Residue replacements in a nanobody designed against an iron-sulfur cluster biosynthesis family protein

Target, an iron-sulfur cluster biosynthesis family protein: MKIVWSPDAVQELRARYGSDIEAFRLVYDTEGCGCAVNGVPALWAVTESAPGEIRADSEPFVLWHDPRHALYFDETLRIDFRADTNSFRLASDNQIYTSRMVLADRREQAEPAAR

Starting binder, a 116-residue nanobody (VHH): QLQLVESGGGLVQAGGSLRLSCTASGSVPQMGWFRQGPGKEREFVAYISWSGTYMYYADSVKGRFTISRDNAKNTLYLQMNSLKSEDTAVYYCAAGDRRAFGPLVWGKGTRVTVSS

Predicted starting complex, target first:
């Protein structure tokens, strides 16, 4: 999986999550676990990978993903920010996966001894 | 309907090699290998992009397993070298449906048994 971040997306994510934000997770829940909307991709700010995740080919941010979910997508994905709708878009050259990608902050914030 | 058929499983001694094949009934963008050991959850092994430019492996198989594909034959391969008893599993081929957000298409699996 390759991720291409638009300049507008990078600027907006740094504005929302801090200039030191380094990593995200692409979340795609097909099983209805309640972690995200079923069948709708989401982007989570994170500090570490979860078990079983692998790293996408992505700059400037690290992107973690479940390799089963990679099979649903084309090999190159674009993340863009649309200022006119105040929303993030996930697409490939062939299709739009979502025009309003859900964002969440899943970084640890209240546990200074937890790493 | 997209169909995936695995072959090449069998019994092999530890340290040995085995090559799995998976033939798709049509062209698919990305394909991968997964496996399920006795009493375990299905786990990722490797996936490859349609172009063959991007190949991804689970840490447990890096350096021992090689994924490849032949698009002219709609066939996915897994070359497994330096096999360990921990590699004993049913190996499944998987691909995404061309429809976005549809369920993955799975083969029925091929059994690999690695004896000590």
């Amino acid at each position: 999986m390759k991720i291409v971040w638009s300049p507008d997306a990078v600027q907006e994510l740094r504005a929302r999550y801090g200039s030191d934000i380094e990593a995200f997770r692409l979340v795609y829940d097909t099983e209805g676990c309640g972690c995200a909307v079923n069948g709708v991709p989401a982007l989570w700010a994170v500090t570490e990978s979860a078990p079983g995740e692998i790293r996408a080919d992505s700059e400037p941010f690290v992107l973690w993903h479940d390799p089963r979910h990679a099979l649903y997508f084309d090999e190159t994905l674009r993340i863009d920010f649309r200022a006119d709708t105040n929303s993030f878009r996930l697409a490939s050259d062939n299709q739009i996966y979502t025009s309003r990608m859900v964002l969440a902050d899943r970084r640890e914030q209240a546990e200074p001894a937890a790493r | 309907q997209l169909q995936l058929v695995e072959s090449g499983g069998g019994l092999v001694q530890a340290g040995g090699s085995l090559r799995l094949s998976c033939t798709a009934s049509g062209s698919v963008p990305q394909m991968g290998w997964f496996r399920q050991g006795p009493g375990k959850e299905r786990e990722f092994v490797a996936y490859i992009s349609w172009s063959g430019t991007y190949m991804y492996y689970a840490d447990s198989v890096k350096g021992r397993f090689t994924i490849s594909r032949d698009n002219a034959k709609n066939t996915l391969y897994l070359q497994m070298n330096s096999l360990k008893s921990e590699d004993t599993a049913v190996y499944y081929c998987a691909a995404g449906d061309r429809r976005a957000f549809g369920p993955l298409v799975w083969g029925k699996g091929t059994r690999v048994t690695v004896s000590s």

The site on the target comprised helical residues P67, R68, A70, L71 and Y72, strand residues M1, K2, Q95 and Y97, and loop residues Y28, G39, P41, I54, D57, H65, F73, D74 and E75. It thus combined nonpolar surface with several acidic side chains. Positions are numbered sequentially along each chain, without antibody conventions. All structures and outcomes described here were predicted computationally, and none was tested by experiment. Each trial started from the best design so far, and replacements were carried forward only where stated.

Trial 1. Binder W50, which only grazed target E75, was changed to arginine. After W50→R, the binder was predicted to bind more loosely than the starting design. It could not be placed reliably on the target. A positive charge near E75 might have seemed attractive, and the contacts did not explain the decline.

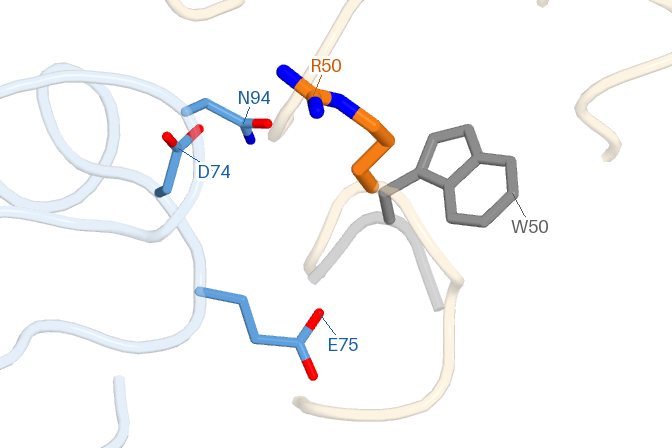
Binder W50→R near target D74, E75 and N94, with the old side chain in gray, the new one in orange and target residues in blue. These views use one predicted model apiece and draw its polar contacts as dashes; only those that persist from model to model count as bonds in the text.

Trial 2. Binder Y56 hydrogen-bonded to the backbone of target M1 and lay against M1 and I54. Introducing Y56→D gave a decline in predicted binding, with no dependable model of the complex. The short aspartate probably could not cover the same surface, and its charge may have been unwelcome near target D57.

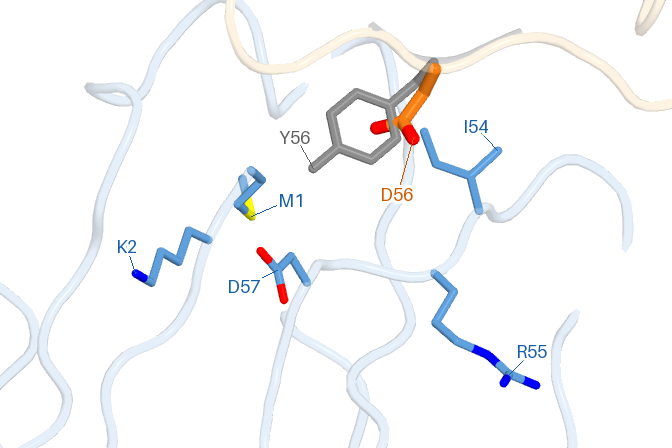
Binder Y56→D with target M1, K2, I54, R55 and D57.

Trial 3. Binder Q30 hydrogen-bonded to the backbone of target A70 and F73 and rested on L71 and E75. The prediction was that Q30→P strengthened binding, and it was carried forward. Proline only brushed L71 and F73. Binder Y56 took over the hydrogen bond to target H65 from binder Y47, which also lost contact with P67. Proline may have helped by stiffening its loop, since its own contacts did not account for the gain.

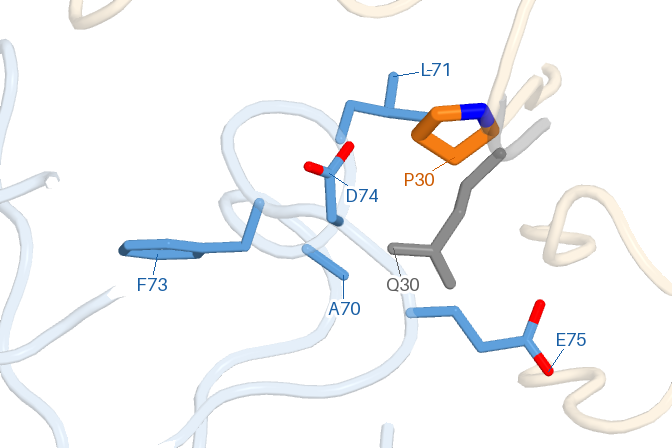
Binder Q30→P with target A70, L71, F73, D74 and E75.

Trial 4. Binder S49 sat against target E75 and hydrogen-bonded to it. For the S49→H variant, binding was expected to be far weaker than for the best design so far. No clear binding geometry emerged. A serine hydroxyl can meet a carboxylate in very little space, and the imidazole ring plausibly did not fit there.

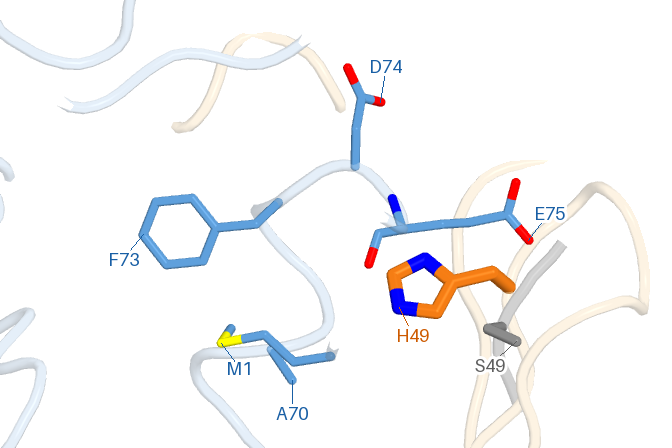
Binder S49→H with target M1, A70, F73, D74 and E75.

Trial 5. Binder G32 made marginal contact with target L71. In the model, the G32→L form performed far worse than the best design so far, and its position on the target was uncertain. Although leucine matched L71 chemically, a branched side chain where there had been none may have crowded the helix or neighboring binder residues.

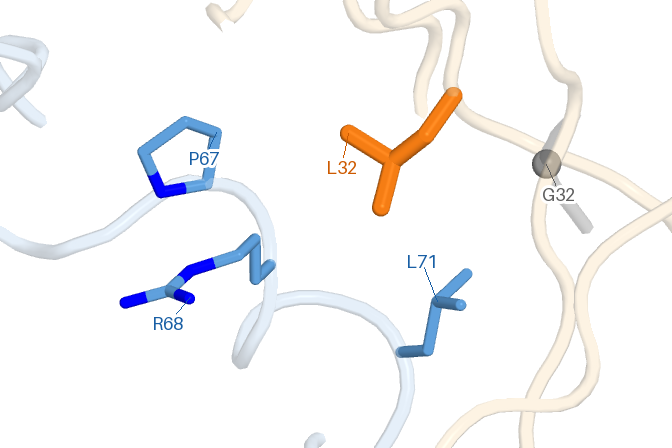
Binder G32→L with target P67, R68 and L71.

Trial 6. Binder S51 hydrogen-bonded to target E75 through both its backbone and its side chain. The model estimated that S51→Y greatly diminished binding, and it offered no reliable complex. Tyrosine carries its hydroxyl far from the backbone, so it probably could not reproduce the compact double hold on E75.

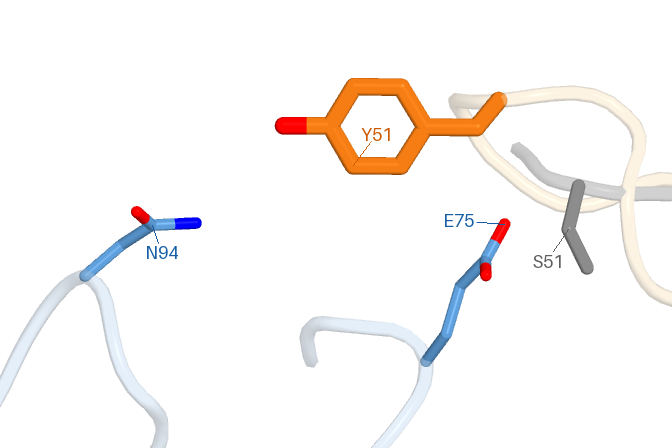
Binder S51→Y with target E75 and N94.

Trial 7. Y47→H and S51→D were made together. Binder Y47 lay against target A70 and L71 in the helix, while S51 held E75. After both replacements, the binder was predicted to bind far more loosely, in no well-defined orientation. Aspartate could have repelled E75, and histidine offered less nonpolar surface, but their effects were not separable.

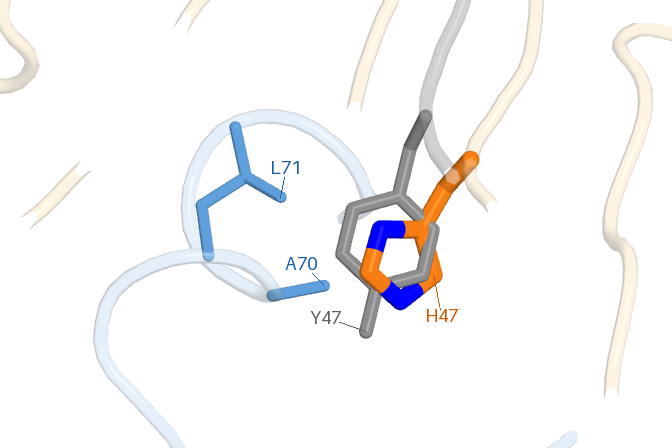
Binder Y47→H with target A70 and L71.

Trial 8. Binder S49 hydrogen-bonded to target E75, and binder L104 rested on target L71 and Y72. Introducing S49→N with L104→F gave a steep decline in predicted binding. New contacts could not be assigned. Both side chains had grown, so crowding at either position was a possible cause.

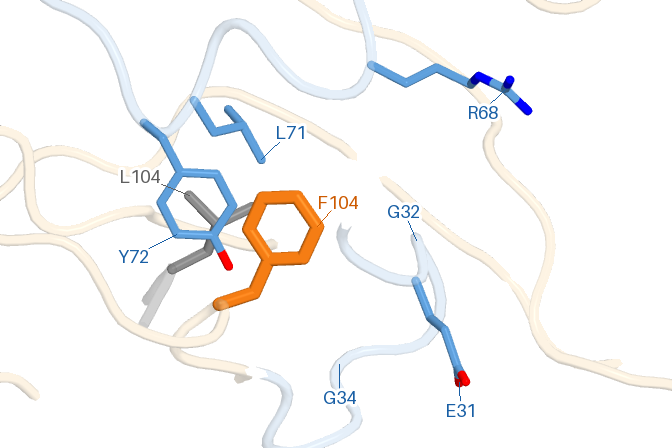
Binder L104→F with target residues including R68, L71 and Y72.

Trial 9. S49→Y was paired with Y56→F. Binder S49 engaged target E75, while Y56 hydrogen-bonded to target H65 and the M1 backbone and lay against I54, H65 and P67. The prediction was that the pair weakened binding severely, leaving no trustworthy arrangement. Added bulk at 49, loss of the hydrogen-bonding hydroxyl at 56, or both could have been responsible.

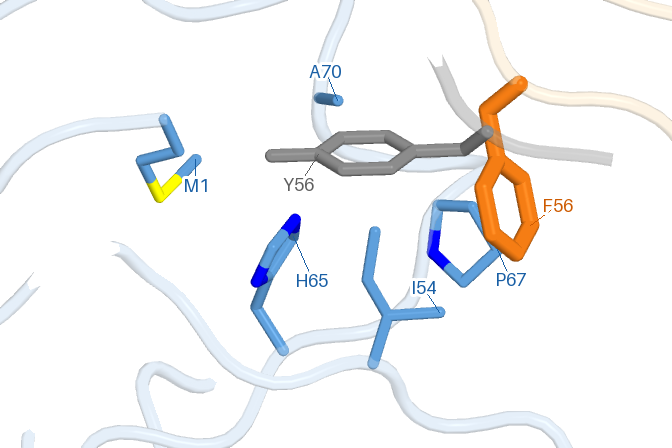
Binder Y56→F with target M1, I54, H65, P67 and A70.

Trial 10. Binder S51, with its backbone and side-chain bonds to target E75, was changed to arginine. For the S51→R variant, binding was expected to be much weaker than for the best design so far. The complex was poorly defined. Even a complementary charge did not substitute for serine, suggesting that size and hydrogen-bond geometry mattered more here.

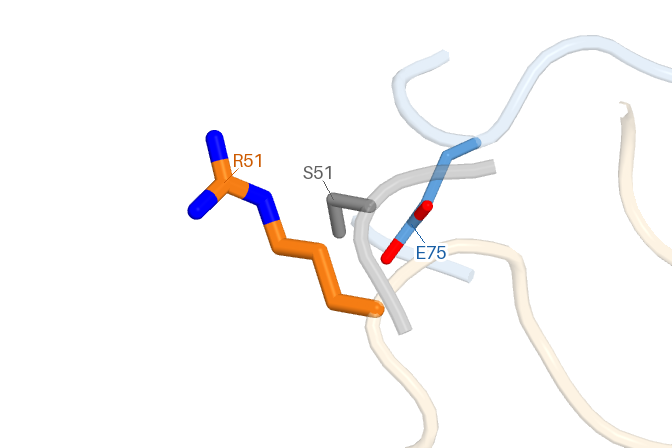
Binder S51→R with target E75.

Trial 11. The backbone of binder R98 hydrogen-bonded to target Q95, and binder L104 touched L71 and Y72. The form carrying R98→P and L104→V was predicted to perform on a par with the best design so far and was not kept. Proline had no stable target contact, whereas valine retained both of leucine's partners. Binder F101 gained packing against target Y72 and F73 and a backbone hydrogen bond to Q95, perhaps offsetting the loss at 98.

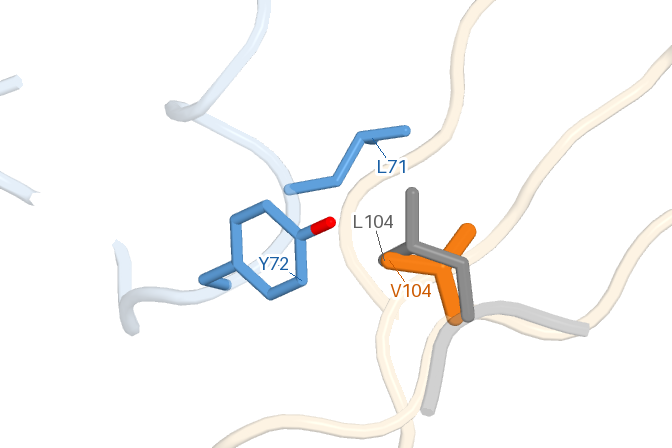
Binder L104→V with target L71 and Y72.

Trial 12. Y47→F was combined with G102→W. Binder Y47 rested on target A70 and L71, and G102 just reached Y72. The model estimated that the pair sharply diminished binding, and it could not settle on a placement. Either the missing hydroxyl or the large indole introduced into the binder loop might have disrupted the fit.

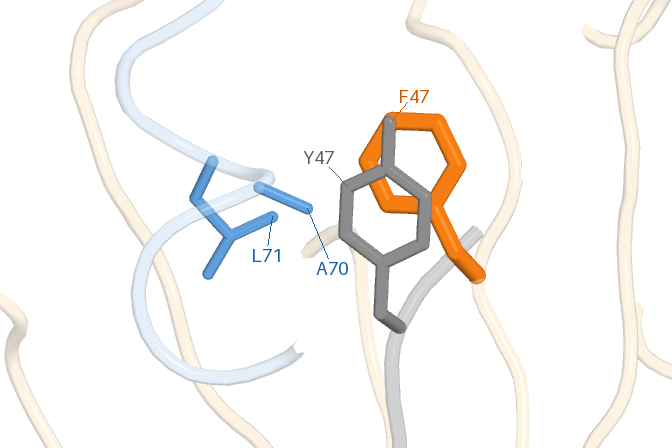
Binder Y47→F with target A70 and L71.

Trial 13. Binder Y47, lying against target A70 and L71, was next replaced on its own. After Y47→F, the binder was predicted to bind far more loosely, again without a reliable geometry. Removing the hydroxyl was therefore sufficient for a large loss, which the packing contacts did not explain. Y47 had made hydrogen bonds in the starting design, so some polar role may have persisted.

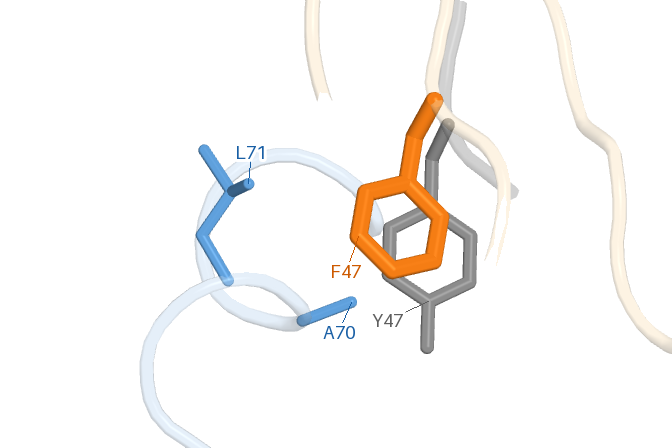
The single binder replacement Y47→F with target A70 and L71.

Trial 14. The same binder tyrosine beside target A70 and L71 was changed to arginine. Introducing Y47→R gave a large decline in predicted binding and no credible complex. A flexible, charged side chain probably suited this nonpolar patch poorly. Together with the phenylalanine result, this suggested a need for both ring and hydroxyl.

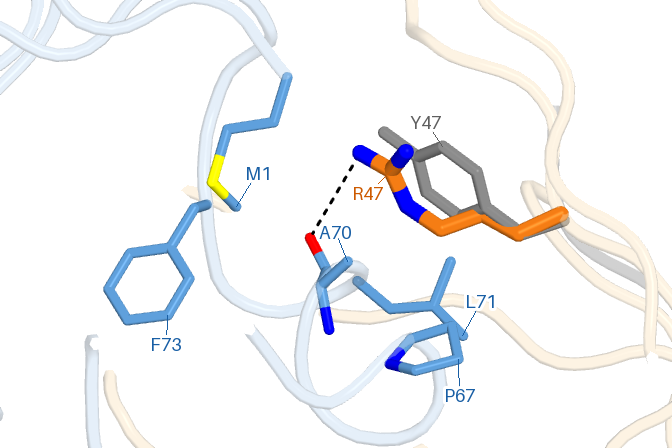
Binder Y47→R with target M1, P67, A70, L71 and F73.

Trial 15. Binder M55 had no consistent target contact, and binder G96 only skimmed target L71. The prediction was that M55→I with G96→K strengthened binding, and both were carried forward. I55 likewise made no lasting contact, but K96 lay against target Y72. Binder R98 gained a salt bridge to target D74, while F101 lost contact with target Y97. The lysine's methylene chain may have filled space beside the helix, although an indirect contribution from I55 was not excluded.

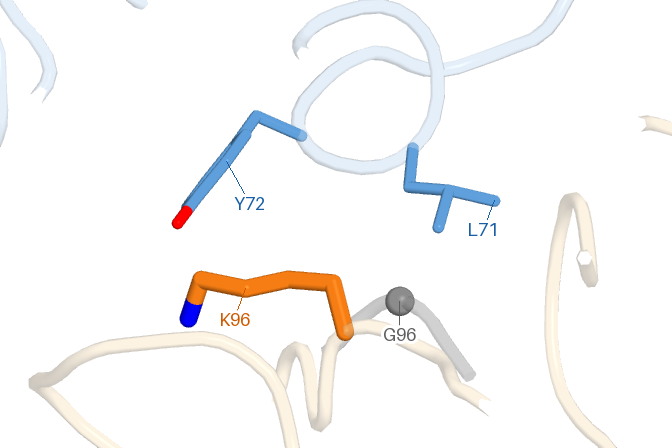
Binder G96→K with target L71 and Y72.

Trial 16. Binder Y47 touched target A70 and L71, while binder Y54 lay against target M1, K2, D57 and E75 and hydrogen-bonded to D57. For the variant with Y47→H and Y54→W, binding was expected to be far weaker than for the best design so far. Its contacts could not be resolved. The sensitivity of position 47 offered a likely explanation, leaving the effect of tryptophan unknown.

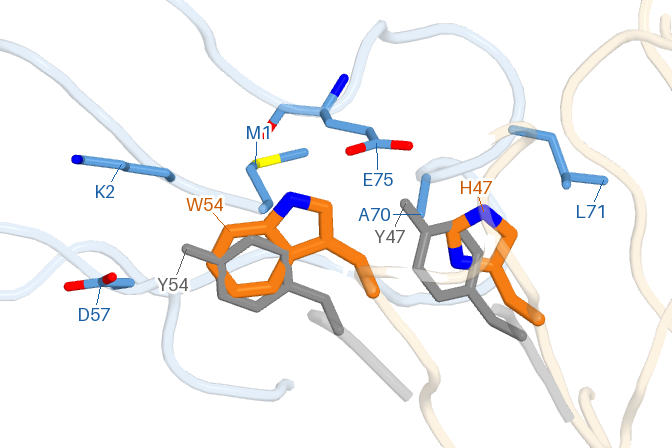
Binder Y54→W and Y47→H with target M1, K2, D57, A70, L71 and E75.

Trial 17. Binder R98 now formed a salt bridge with target D74, and G102 had no persistent target partner. The form carrying R98→P and G102→L performed worse in the model than the best design so far. Neither new residue held a contact with the target. Losing the salt bridge, which was absent when R98→P was tried in trial 11, could explain the different outcome, but so could leucine restricting the loop.

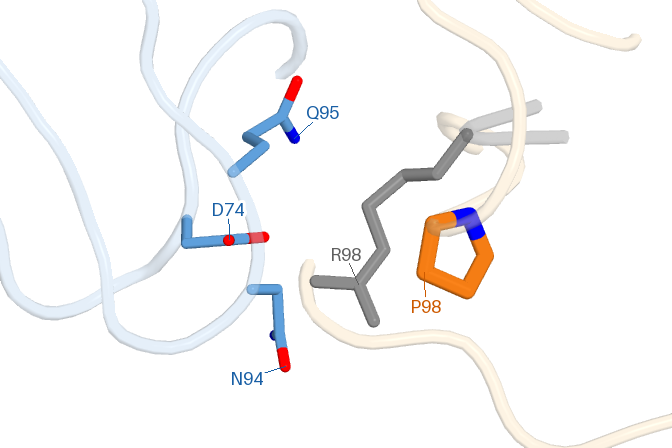
Binder R98→P with target D74, N94 and Q95.

Trial 18. Binder W50 lightly touched target E75, and L104 rested on target L71 and Y72. The model estimated that W50→A with L104→P boosted binding, and both were kept. The A50 backbone hydrogen-bonded to E75, and P104 preserved the helix contacts. Binder K96 added packing against L71 and F73 and a hydrogen bond to Q95, although binder F34 lost L71 and the R98 salt bridge disappeared. The smaller side chains may have allowed closer seating, but neither was tested alone.

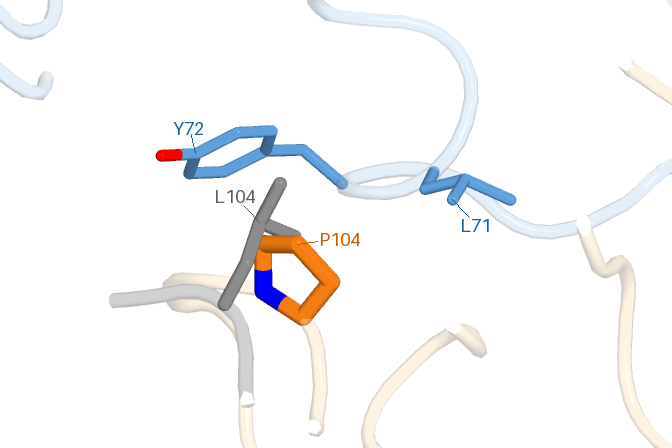
Binder L104→P with target L71 and Y72.

Trial 19. Binder G32 grazed target L71, and binder Y54 touched target M1, K2, D57 and E75, with a hydrogen bond to D57. After G32→E and Y54→F, the binder was predicted to bind more loosely. E32 lay against L71, while F54 kept every partner except D57. The R98 salt bridge returned, but binder K96 lost target F73 and Q95, and F101 lost Y28. The missing hydroxyl, a shift caused by bulk at 32, or both may have accounted for the decline.

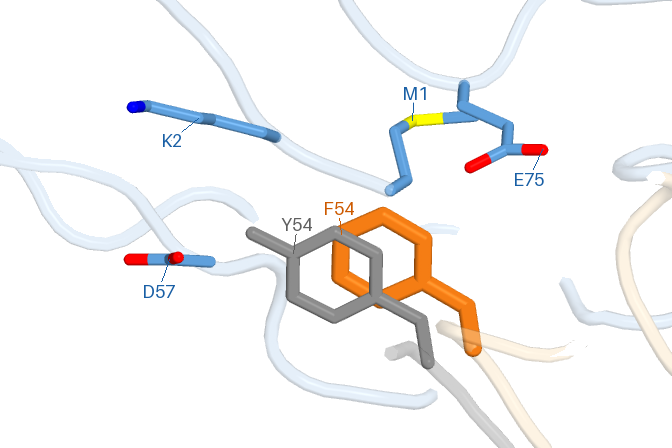
Binder Y54→F with target M1, K2, D57 and E75.

The best design overall came from trial 18 and carried Q30→P, W50→A, M55→I, G96→K and L104→P. It was predicted to bind far better than the starting design, and its interface was modelled with confidence.

Final binder: QLQLVESGGGLVQAGGSLRLSCTASGSVPPMGWFRQGPGKEREFVAYISASGTYIYYADSVKGRFTISRDNAKNTLYLQMNSLKSEDTAVYYCAAKDRRAFGPPVWGKGTRVTVSS

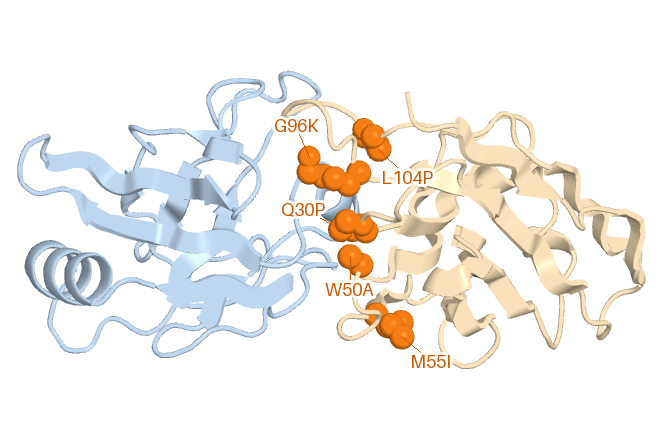
The final complex, with the target in pale blue, the binder in pale orange and side chains that differ from the start as orange spheres.

Taken together, the predictions favored small binder residues around target E75, with serines at 49 and 51 and the backbone of A50 supplying hydrogen bonds. They also favored tyrosines: Y47 against target A70 and L71, Y54 bonded to target D57, and Y56 bonded to target M1 and H65. Only at 47 was the value of the hydroxyl isolated.

Around target L71 and Y72, the favored binder supplied nonpolar surface. Its long K96 side chain ran along target residues 71 to 74 and bonded to Q95, while P103 met Y72 and the compact P104 met both L71 and Y72. Aromatic binder residues F44 and F101, neither of which was varied, completed the interface, the first against target P67 and the second against Y28, P41, Y72, F73 and Y97. Proline was preferred to glutamine at binder position 30, where it finally lay beside target D74.

The predictions disfavored larger side chains at binder positions 49 and 51, every tested substitute for Y47, arginine at 50, aspartate at 56 and added bulk at 32. Bulk at 102 was also suspect, though it was tried only alongside other replacements. Near target E75, they favored close hydrogen bonding by small residues over added positive charge.